A tryptophan in a loop of the target, an SRPBCC family protein from Lactiplantibacillus, is the landmark of this site. A hydrophobic stretch of helix lies to one side of it, and more polar loops lie to the other. The binder is a 115-residue nanobody, numbered sequentially along its chain rather than by an antibody scheme. All structures here are computer models, and all effects on binding are predicted from them, not measured.

Target sequence: MTTALFTNQVLTQATPATVRALLADPLNLPAWATAITTVKPTATGYVLQRSGSVFDQPEQLQVTVGADQVVYHSEGGQLGYEIVFTMTPLAERTAVQEEVSLTTTPPSWLPLPLVKPVMQRDFQRKLGQLATLAEEQPNDD

Starting nanobody: QVQLQESGGGLVQAGGSLRLSCAVSGISVGSSFMYWYRQAPGKQRELVAIIFFGGLAAYADSAKGRFTISRDNTKNTVYLQMDNLKPEDTAVYYCNAVDNGVDYWGQGTQVTVSS

The two are predicted to dock like this:
């Protein structure tokens, strides 16, 4: 059972294919989602490490790549979450939407009304960094 | 053994500042949800501030603009900087952590703000 948290959107000059390629490879995460410091491939996905984590269990990330979407599914961290990125062509730009959800009902210890707006703003900032990174890619892709 | 130990409380005049510390052992402040709560005499315990993954912070309305939660991952310590203190801020302040769904509490530190 999932819990929808928020949706963010950004416009980028990069093509949908360029954005999809960046998202499809989580090794790019430290370049735009800067709290993530280490990404290691595994047989079925990736293991993530975030800055400041000493005793945390390794966060496990699964990536599903579709024609117009990339889906991140994360377990093993303090919260399970899913992010659905949708790339939509819009004339000479690309709209990138992220839909962020918890993979569970909200824990009782998480005061969601206070936390959600802060999370949403931080995710919007990172989505903006993704958009900028995508524009910096060579256009011969 | 997870242990949370608050310090830095005391008596201060209105308009003054205090910095509370919460020294943590047994879990990482960088990967946990860390909270400050307070309880004034005769009142329910109330949330003051949260710091969570990535160093993001959220505040109760009573604390916004005056209090700042922060952490030092190398010292495994969480702080609450309290500025422009008012008599209404008089309370016992508690450090609280949630790690892998498990709750941990410190014993509290007294803050007294005189007019």

In the starting model, the nanobody's Phe33, Tyr35 and Val98 gather around the target's Trp109. CDR2 lies along the target's helix from Leu114 to Asp122, while parts of CDR1 and CDR3 meet the target's loops around Asp56 and Gln78. Each variant is made from the incumbent, the best design so far, and is compared with it.

The first substitution is Phe52 to Leu in CDR2, where the phenyl ring covers the target's Val115, Val118 and Met119. The predicted effect is negative. Leucine reaches only Val115, and the binder's neighboring Phe53 loses the target's Met119. The smaller side chain probably cannot span this hydrophobic patch, and the starting design remains the incumbent.

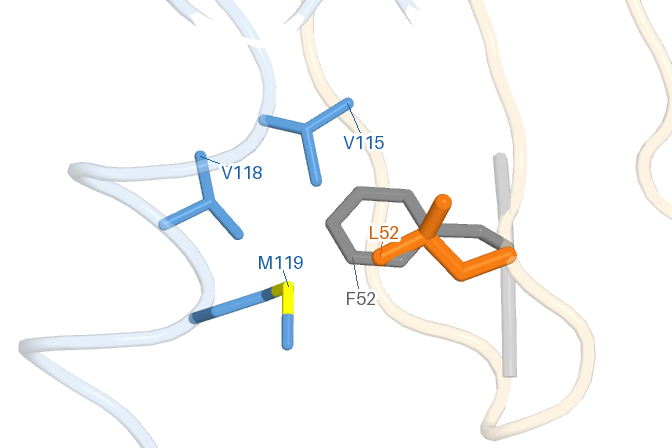
Phe52 to Leu beside the target's Val115, Val118 and Met119, with the old side chain gray, the new one orange and target residues blue. In every panel, a dashed line is a polar contact in that particular model; the text follows the consensus of the predictions, so the two can differ.

Ala57 to Ile changes a CDR2 residue that only grazes the target's Val118. This is expected to enhance affinity, and the variant becomes the incumbent. Isoleucine makes no more contact than alanine did, but the binder's Phe53 now rests against the target's Arg50, Tyr81 and Phe123. Any benefit seems indirect, perhaps because a β-branched residue steadies the strand.

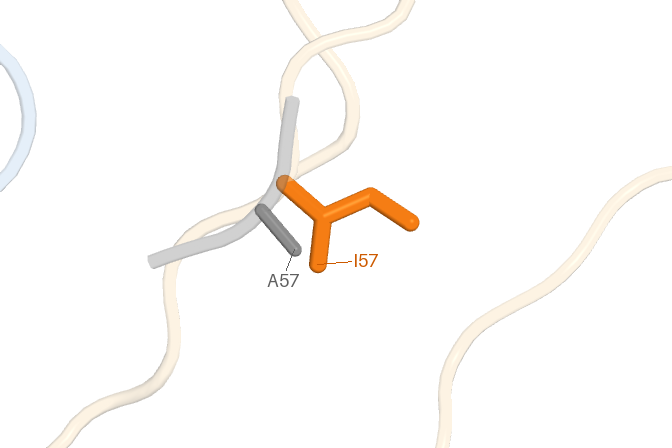
Ala57 to Ile, with no target residue close enough to be drawn.

In CDR3, Asn100 to Tyr replaces a residue whose contact is a backbone hydrogen bond to the target's Gln78. The variant is expected to be a stronger binder and is carried forward. Tyrosine keeps that bond, lies against the target's Asp56, Gln57, Gly77 and Gln78, and hydrogen bonds to Asp56 and the backbone of Gln57. A broad ring with a polar tip seems well suited to these polar loops.

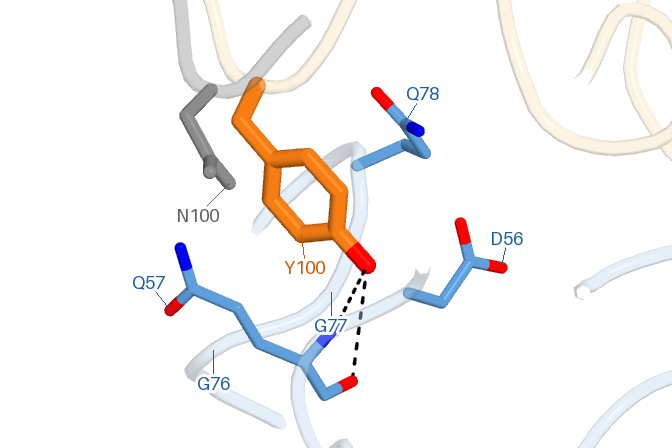
Asn100 to Tyr among the target's Asp56, Gln57, Gly76, Gly77 and Gln78.

Ser28 to Thr and Tyr35 to Ser come together. Ser28 touches the target's Ser53 and bonds to the backbone of Val54, while Tyr35 bonds to the backbone of the target's Trp109 and leans on Pro111. The pair is predicted to destabilize the complex severely. No reliable binding position emerges. Serine is probably too short to do the tyrosine's job, though neither substitution is tested alone.

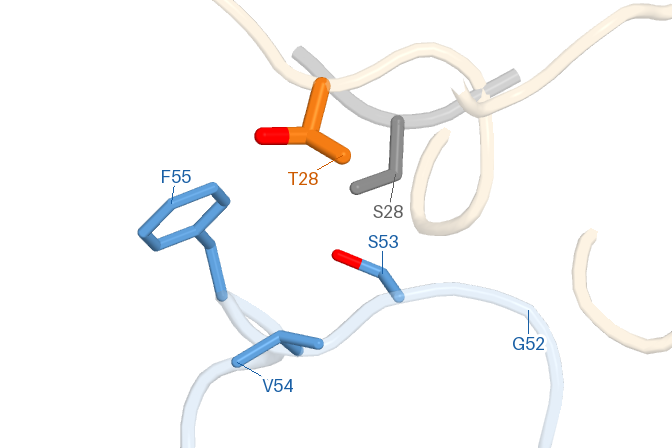
Ser28 to Thr near the target's Gly52, Ser53, Val54 and Phe55.

Ile50 to Glu alters a CDR2 side chain that sits against the target's Pro111 and Val115. It is expected to reduce affinity sharply. The model no longer settles on a docked arrangement. A carboxylate here would likely have to shed water against nonpolar groups that offer nothing in return.

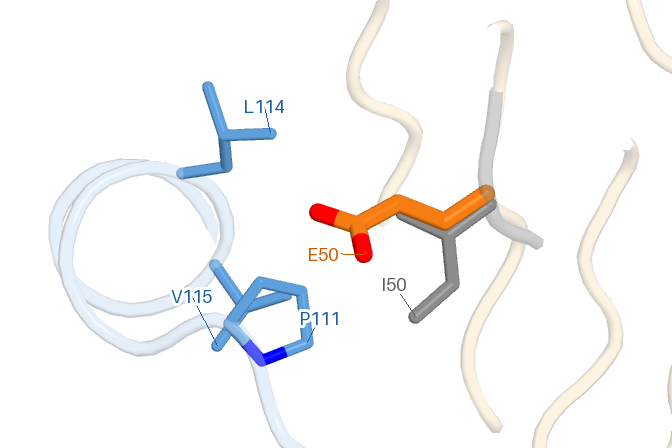
Ile50 to Glu, laid onto the earlier design's pose, with the target's Pro111, Leu114 and Val115.

Asp99 to Ala involves the CDR3 residue that hydrogen bonds to the target's Gln78. This is expected to hurt. Alanine only brushes the glutamine, and a methyl group cannot accept a hydrogen bond, so the missing polar link is the simplest explanation.

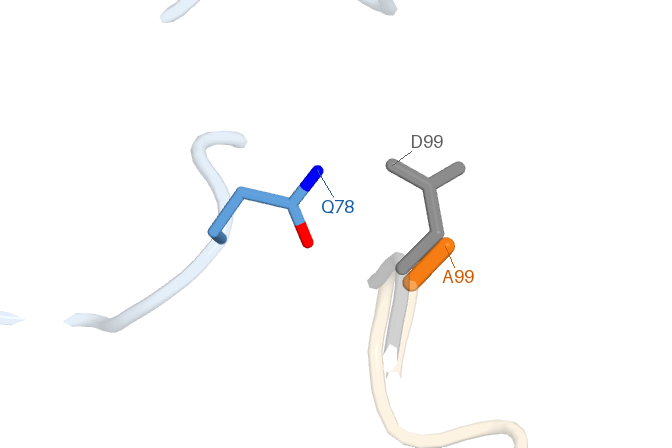
Asp99 to Ala beside the target's Gln78.

Ile57 to Pro returns to the CDR2 position that scarcely meets the target's Val118. The predicted effect is strongly negative. Proline's own contact is just as faint, but the binder's Leu47 leaves the target's Pro111, and its Ser28 loses the bond to the target's Val54. With a constrained backbone and no amide hydrogen, proline may distort the strand that supports CDR2.

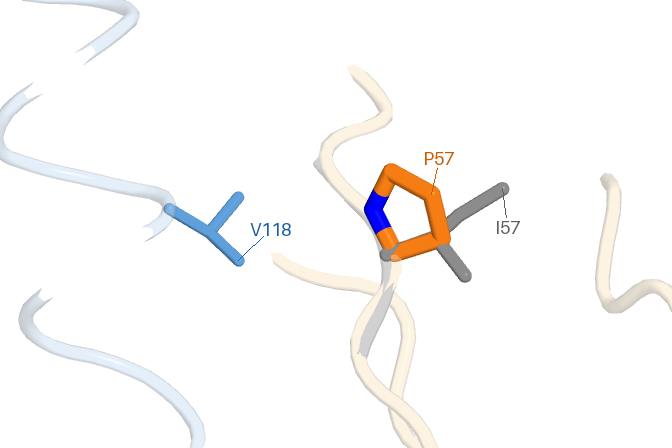
Ile57 to Pro near the target's Val118.

Phe52 to Tyr adds a hydroxyl to the ring lying over the target's Val115, Val118 and Met119. The variant is expected to be a weaker binder. Tyrosine gains a hydrogen bond to the backbone of Val115 and keeps Met119, but it gives up Val118, as leucine did. Full nonpolar coverage of the patch appears to be worth more than the new bond.

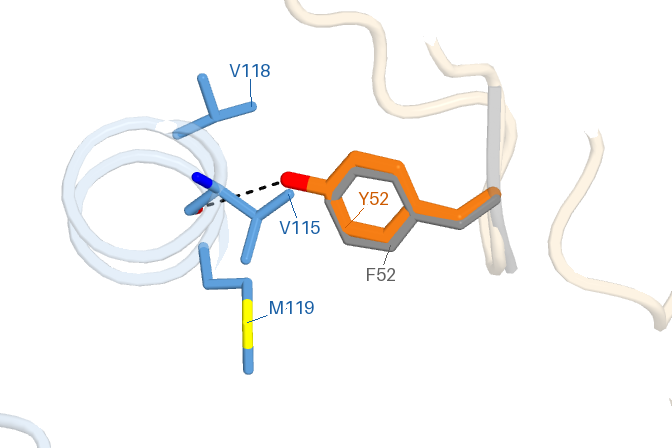
Phe52 to Tyr against the target's Val115, Val118 and Met119.

Ser31 to Asn is paired with Phe52 to Leu. Ser31, in CDR1, touches the target's Ser53, bonds to Asp56 and makes a backbone bond to Gln78, while Phe52 covers the helical patch. Together the substitutions are expected to reduce affinity. Asparagine preserves the serine's contacts, whereas leucine again misses the target's Val118. Leucine was already unfavorable alone and could account for the result, leaving the effect of asparagine unresolved.

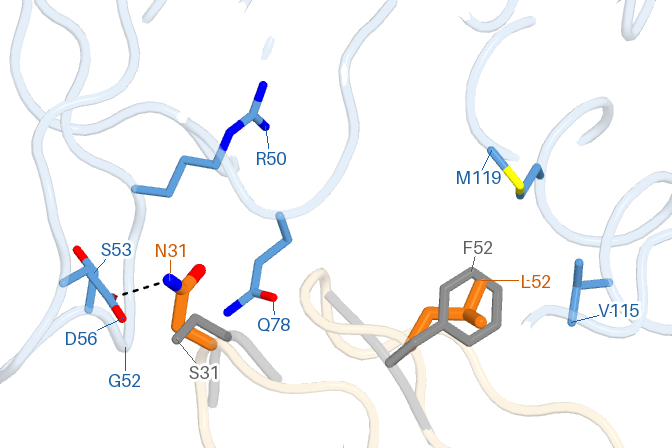
Ser31 to Asn and Phe52 to Leu, with target residues including Ser53, Asp56, Gln78, Val115 and Met119.

The next variant combines Gly26 to Leu with Val98 to Ser. Gly26 has only glancing contact with the target's Phe55, and Val98 presses on the target's Trp109. A far weaker binder is predicted. The model cannot place it with confidence. Serine removes nonpolar surface from beside the indole, and leucine may strain a CDR1 shape that glycine allows, so either could be responsible.

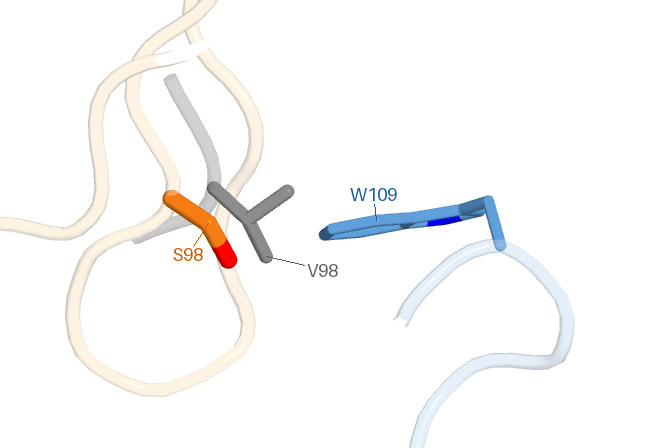
Val98 to Ser beside the target's Trp109.

Ser31 to Gln comes with Leu56 to Asp. The serine bonds to the target's Asp56 and Gln78, and the leucine, in CDR2, rests on the target's Val118 and Asp122. The pair is expected to hurt badly. No dependable complex is obtained. The new aspartate would trade hydrophobic contact for a negative charge near the target's Asp122, a plausible cause, although the longer glutamine may also crowd its site.

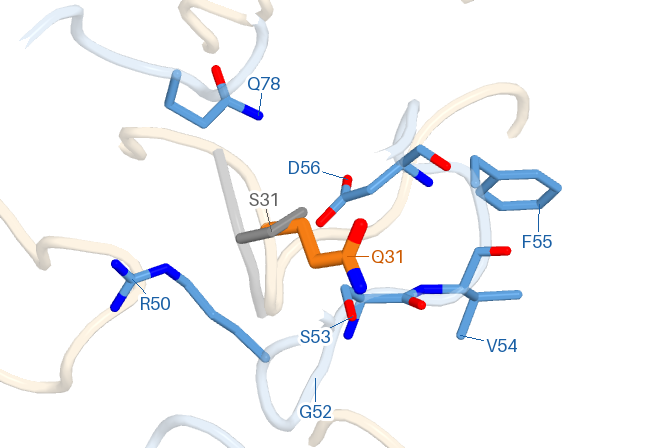
Ser31 to Gln, laid onto the earlier design's pose, with target residues including Ser53, Asp56 and Gln78.

Val98 to Thr swaps a methyl for a hydroxyl in the side chain that meets the target's Trp109. This is predicted to destabilize the complex greatly. Threonine still touches the tryptophan, and the binder's Tyr100 loses its bond to the target's Asp56, but the contacts hardly explain so large an effect. Burying a hydroxyl beside the indole may be costly, which would also fit the variant carrying serine here.

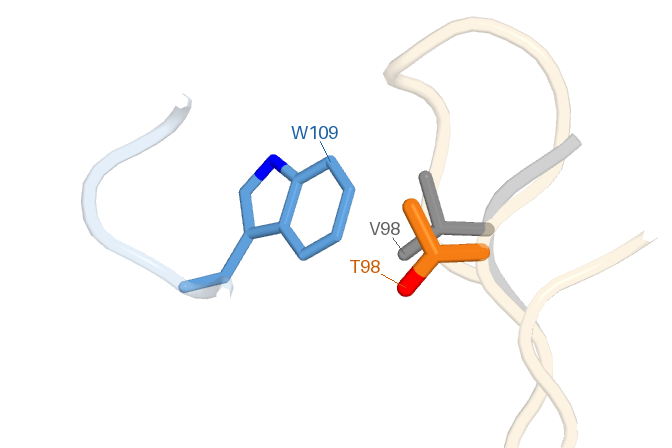
Val98 to Thr against the target's Trp109.

Ser28 to Arg puts a long, charged side chain where serine touches the target's Ser53 and bonds to the backbone of Val54. Predicted affinity is essentially unchanged, so the incumbent stays. Arginine lies against Val54 without the hydrogen bond, and the bond from the binder's Tyr100 to the target's Asp56 also disappears. Neither bond seems essential, and position 28 appears to have room to spare.

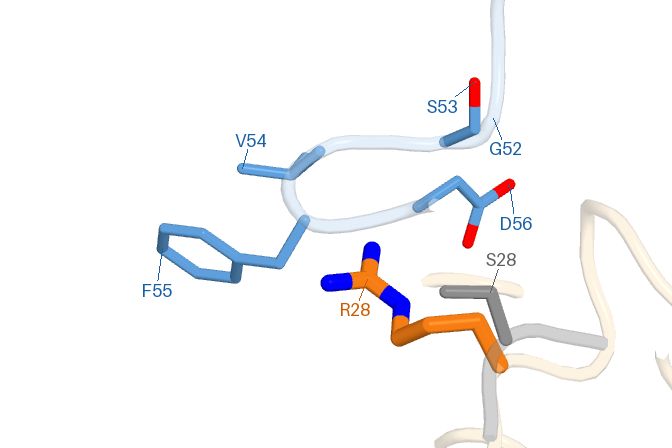
Ser28 to Arg along the target's loop from Gly52 to Asp56.

Ser28 to Thr is now combined with Tyr100 to Gly. Ser28 meets the target's Ser53 and Val54, and Tyr100 spreads over the target's Asp56, Gln57, Gly77 and Gln78. The predicted effect is negative. Threonine makes only faint contact, glycine keeps just the backbone bond to Gln78, and the binder's Ser31 loses its bond to the target's Asp56. Removal of the ring is the likelier cause, given its earlier benefit, but it is not isolated here.

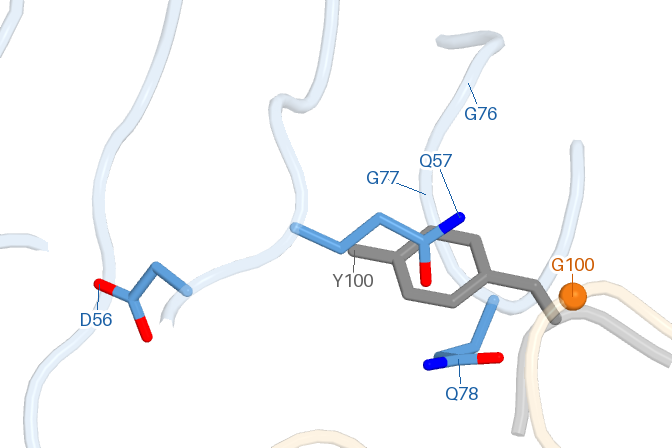
Tyr100 to Gly with the target's Asp56, Gln57, Gly76, Gly77 and Gln78.

Ile50 to Leu and Leu56 to Arg both fall in CDR2. Ile50 contacts the target's Pro111 and Val115, and Leu56 contacts the target's Val118 and Asp122. This variant is expected to reduce affinity drastically. Its position on the target is left undetermined. Arginine might in principle pair with Asp122, but it could also spoil the nonpolar contact with Val118, and leucine's different branching may fit poorly at position 50.

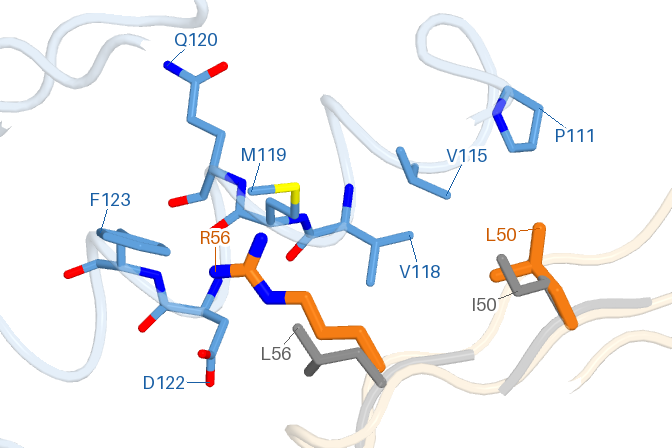
Leu56 to Arg and Ile50 to Leu, laid onto the earlier design's pose, with target residues including Pro111, Val115, Val118 and Asp122.

Ser31 to Pro changes the CDR1 residue that touches the target's Ser53 and bonds to Asp56 and Gln78. A weaker binder is expected. Proline retains the Ser53 contact and the backbone bond to Gln78, but it has no donor for Asp56. That loss probably contributes, perhaps along with a stiffer loop.

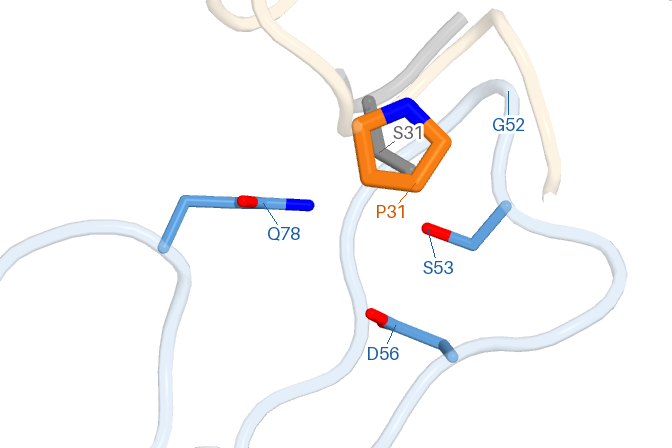
Ser31 to Pro among the target's Gly52, Ser53, Asp56 and Gln78.

Ser28 to Gly is made together with Asp103 to Glu. Ser28 contacts the target's Ser53 and Val54, while Asp103, in CDR3, has no persistent partner on the target. The pair is expected to help, and the variant becomes the incumbent. Glutamate reaches the target's Trp109, glycine only skims Ser53 and Phe55, and the binder's Tyr100 gives up its bond to the target's Asp56. The added methylene may supply useful reach toward the indole, or glycine may relax CDR1, and the credit cannot be divided.

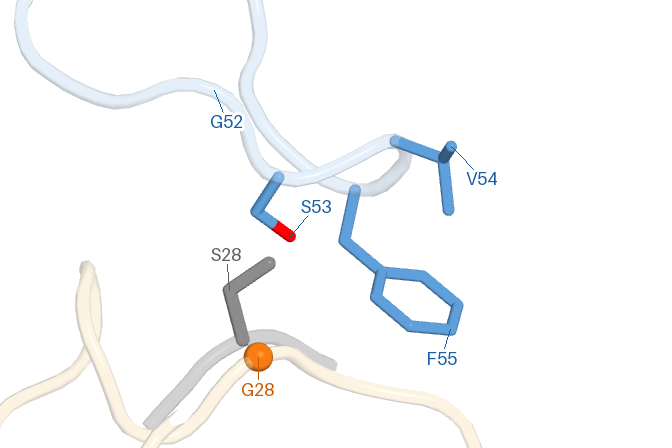
Ser28 to Gly beside the target's Gly52, Ser53, Val54 and Phe55.

Ile27 to Met and Gly101 to Glu alter residues that lightly brush the target's Phe55 and Trp109, respectively. They are predicted to destabilize the complex. Methionine stays peripheral, glutamate lies against Trp109, and the binder's Tyr100 regains its bond to the target's Asp56, but Ser31 in CDR1 loses its backbone bond to the target's Gln78. That loss or a less flexible CDR3 may outweigh the gains, though the contacts give no clear answer.

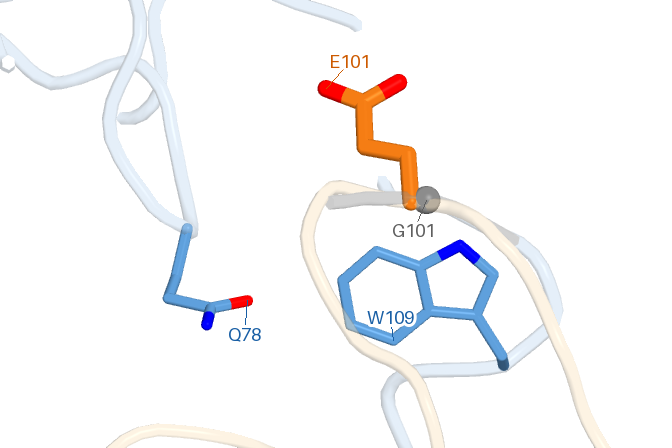
Gly101 to Glu near the target's Gln78 and Trp109.

The best design overall carries Ser28 to Gly, Ala57 to Ile, Asn100 to Tyr and Asp103 to Glu. It is expected to be a much stronger binder than the starting nanobody, and its interface is modelled with confidence.

Final nanobody: QVQLQESGGGLVQAGGSLRLSCAVSGIGVGSSFMYWYRQAPGKQRELVAIIFFGGLIAYADSAKGRFTISRDNTKNTVYLQMDNLKPEDTAVYYCNAVDYGVEYWGQGTQVTVSS

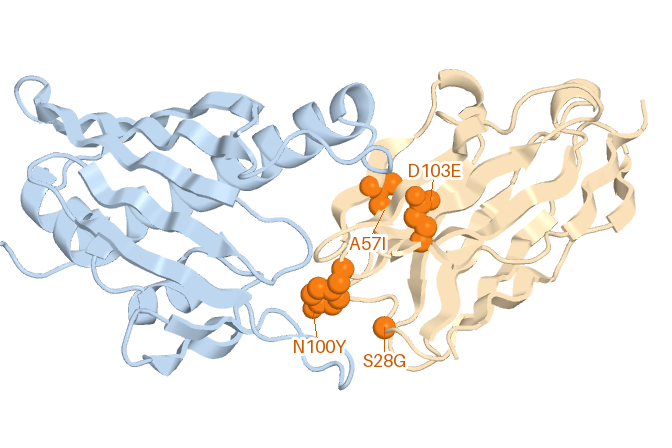
The whole final complex, with the target pale blue, the binder pale orange and the side chains that differ from the start shown as orange spheres.

The predictions favor a binder that surrounds the target's Trp109 and covers the neighboring helix with nonpolar side chains. At the tryptophan, the binder offers Phe33, a backbone-directed hydrogen bond from Tyr35, and Val98, where even threonine is strongly disfavored. Glu103 adds contact, although its benefit is seen only alongside Gly28. From the target's Pro111 to Asp122, the binder's Leu47, Ile50, Phe52, Phe53, Leu56 and Ala58 form the cover, with phenylalanine preferred to leucine or tyrosine at position 52. Isoleucine is favored at position 57 despite making almost no contact.

On the polar side, the predictions favor a small hydrogen bond donor such as the binder's Ser31 for the target's Asp56, an acceptor such as Asp99 for the target's Gln78, and a tyrosine at position 100 lying across the target's Gln57, Gly77 and Gln78. The binder's position 28 appears permissive. They argue against a negative charge at position 50, a polar group at 98, proline at 31 or 57 and, on the weaker evidence of paired substitutions, a charge at 56 or a small side chain at 35.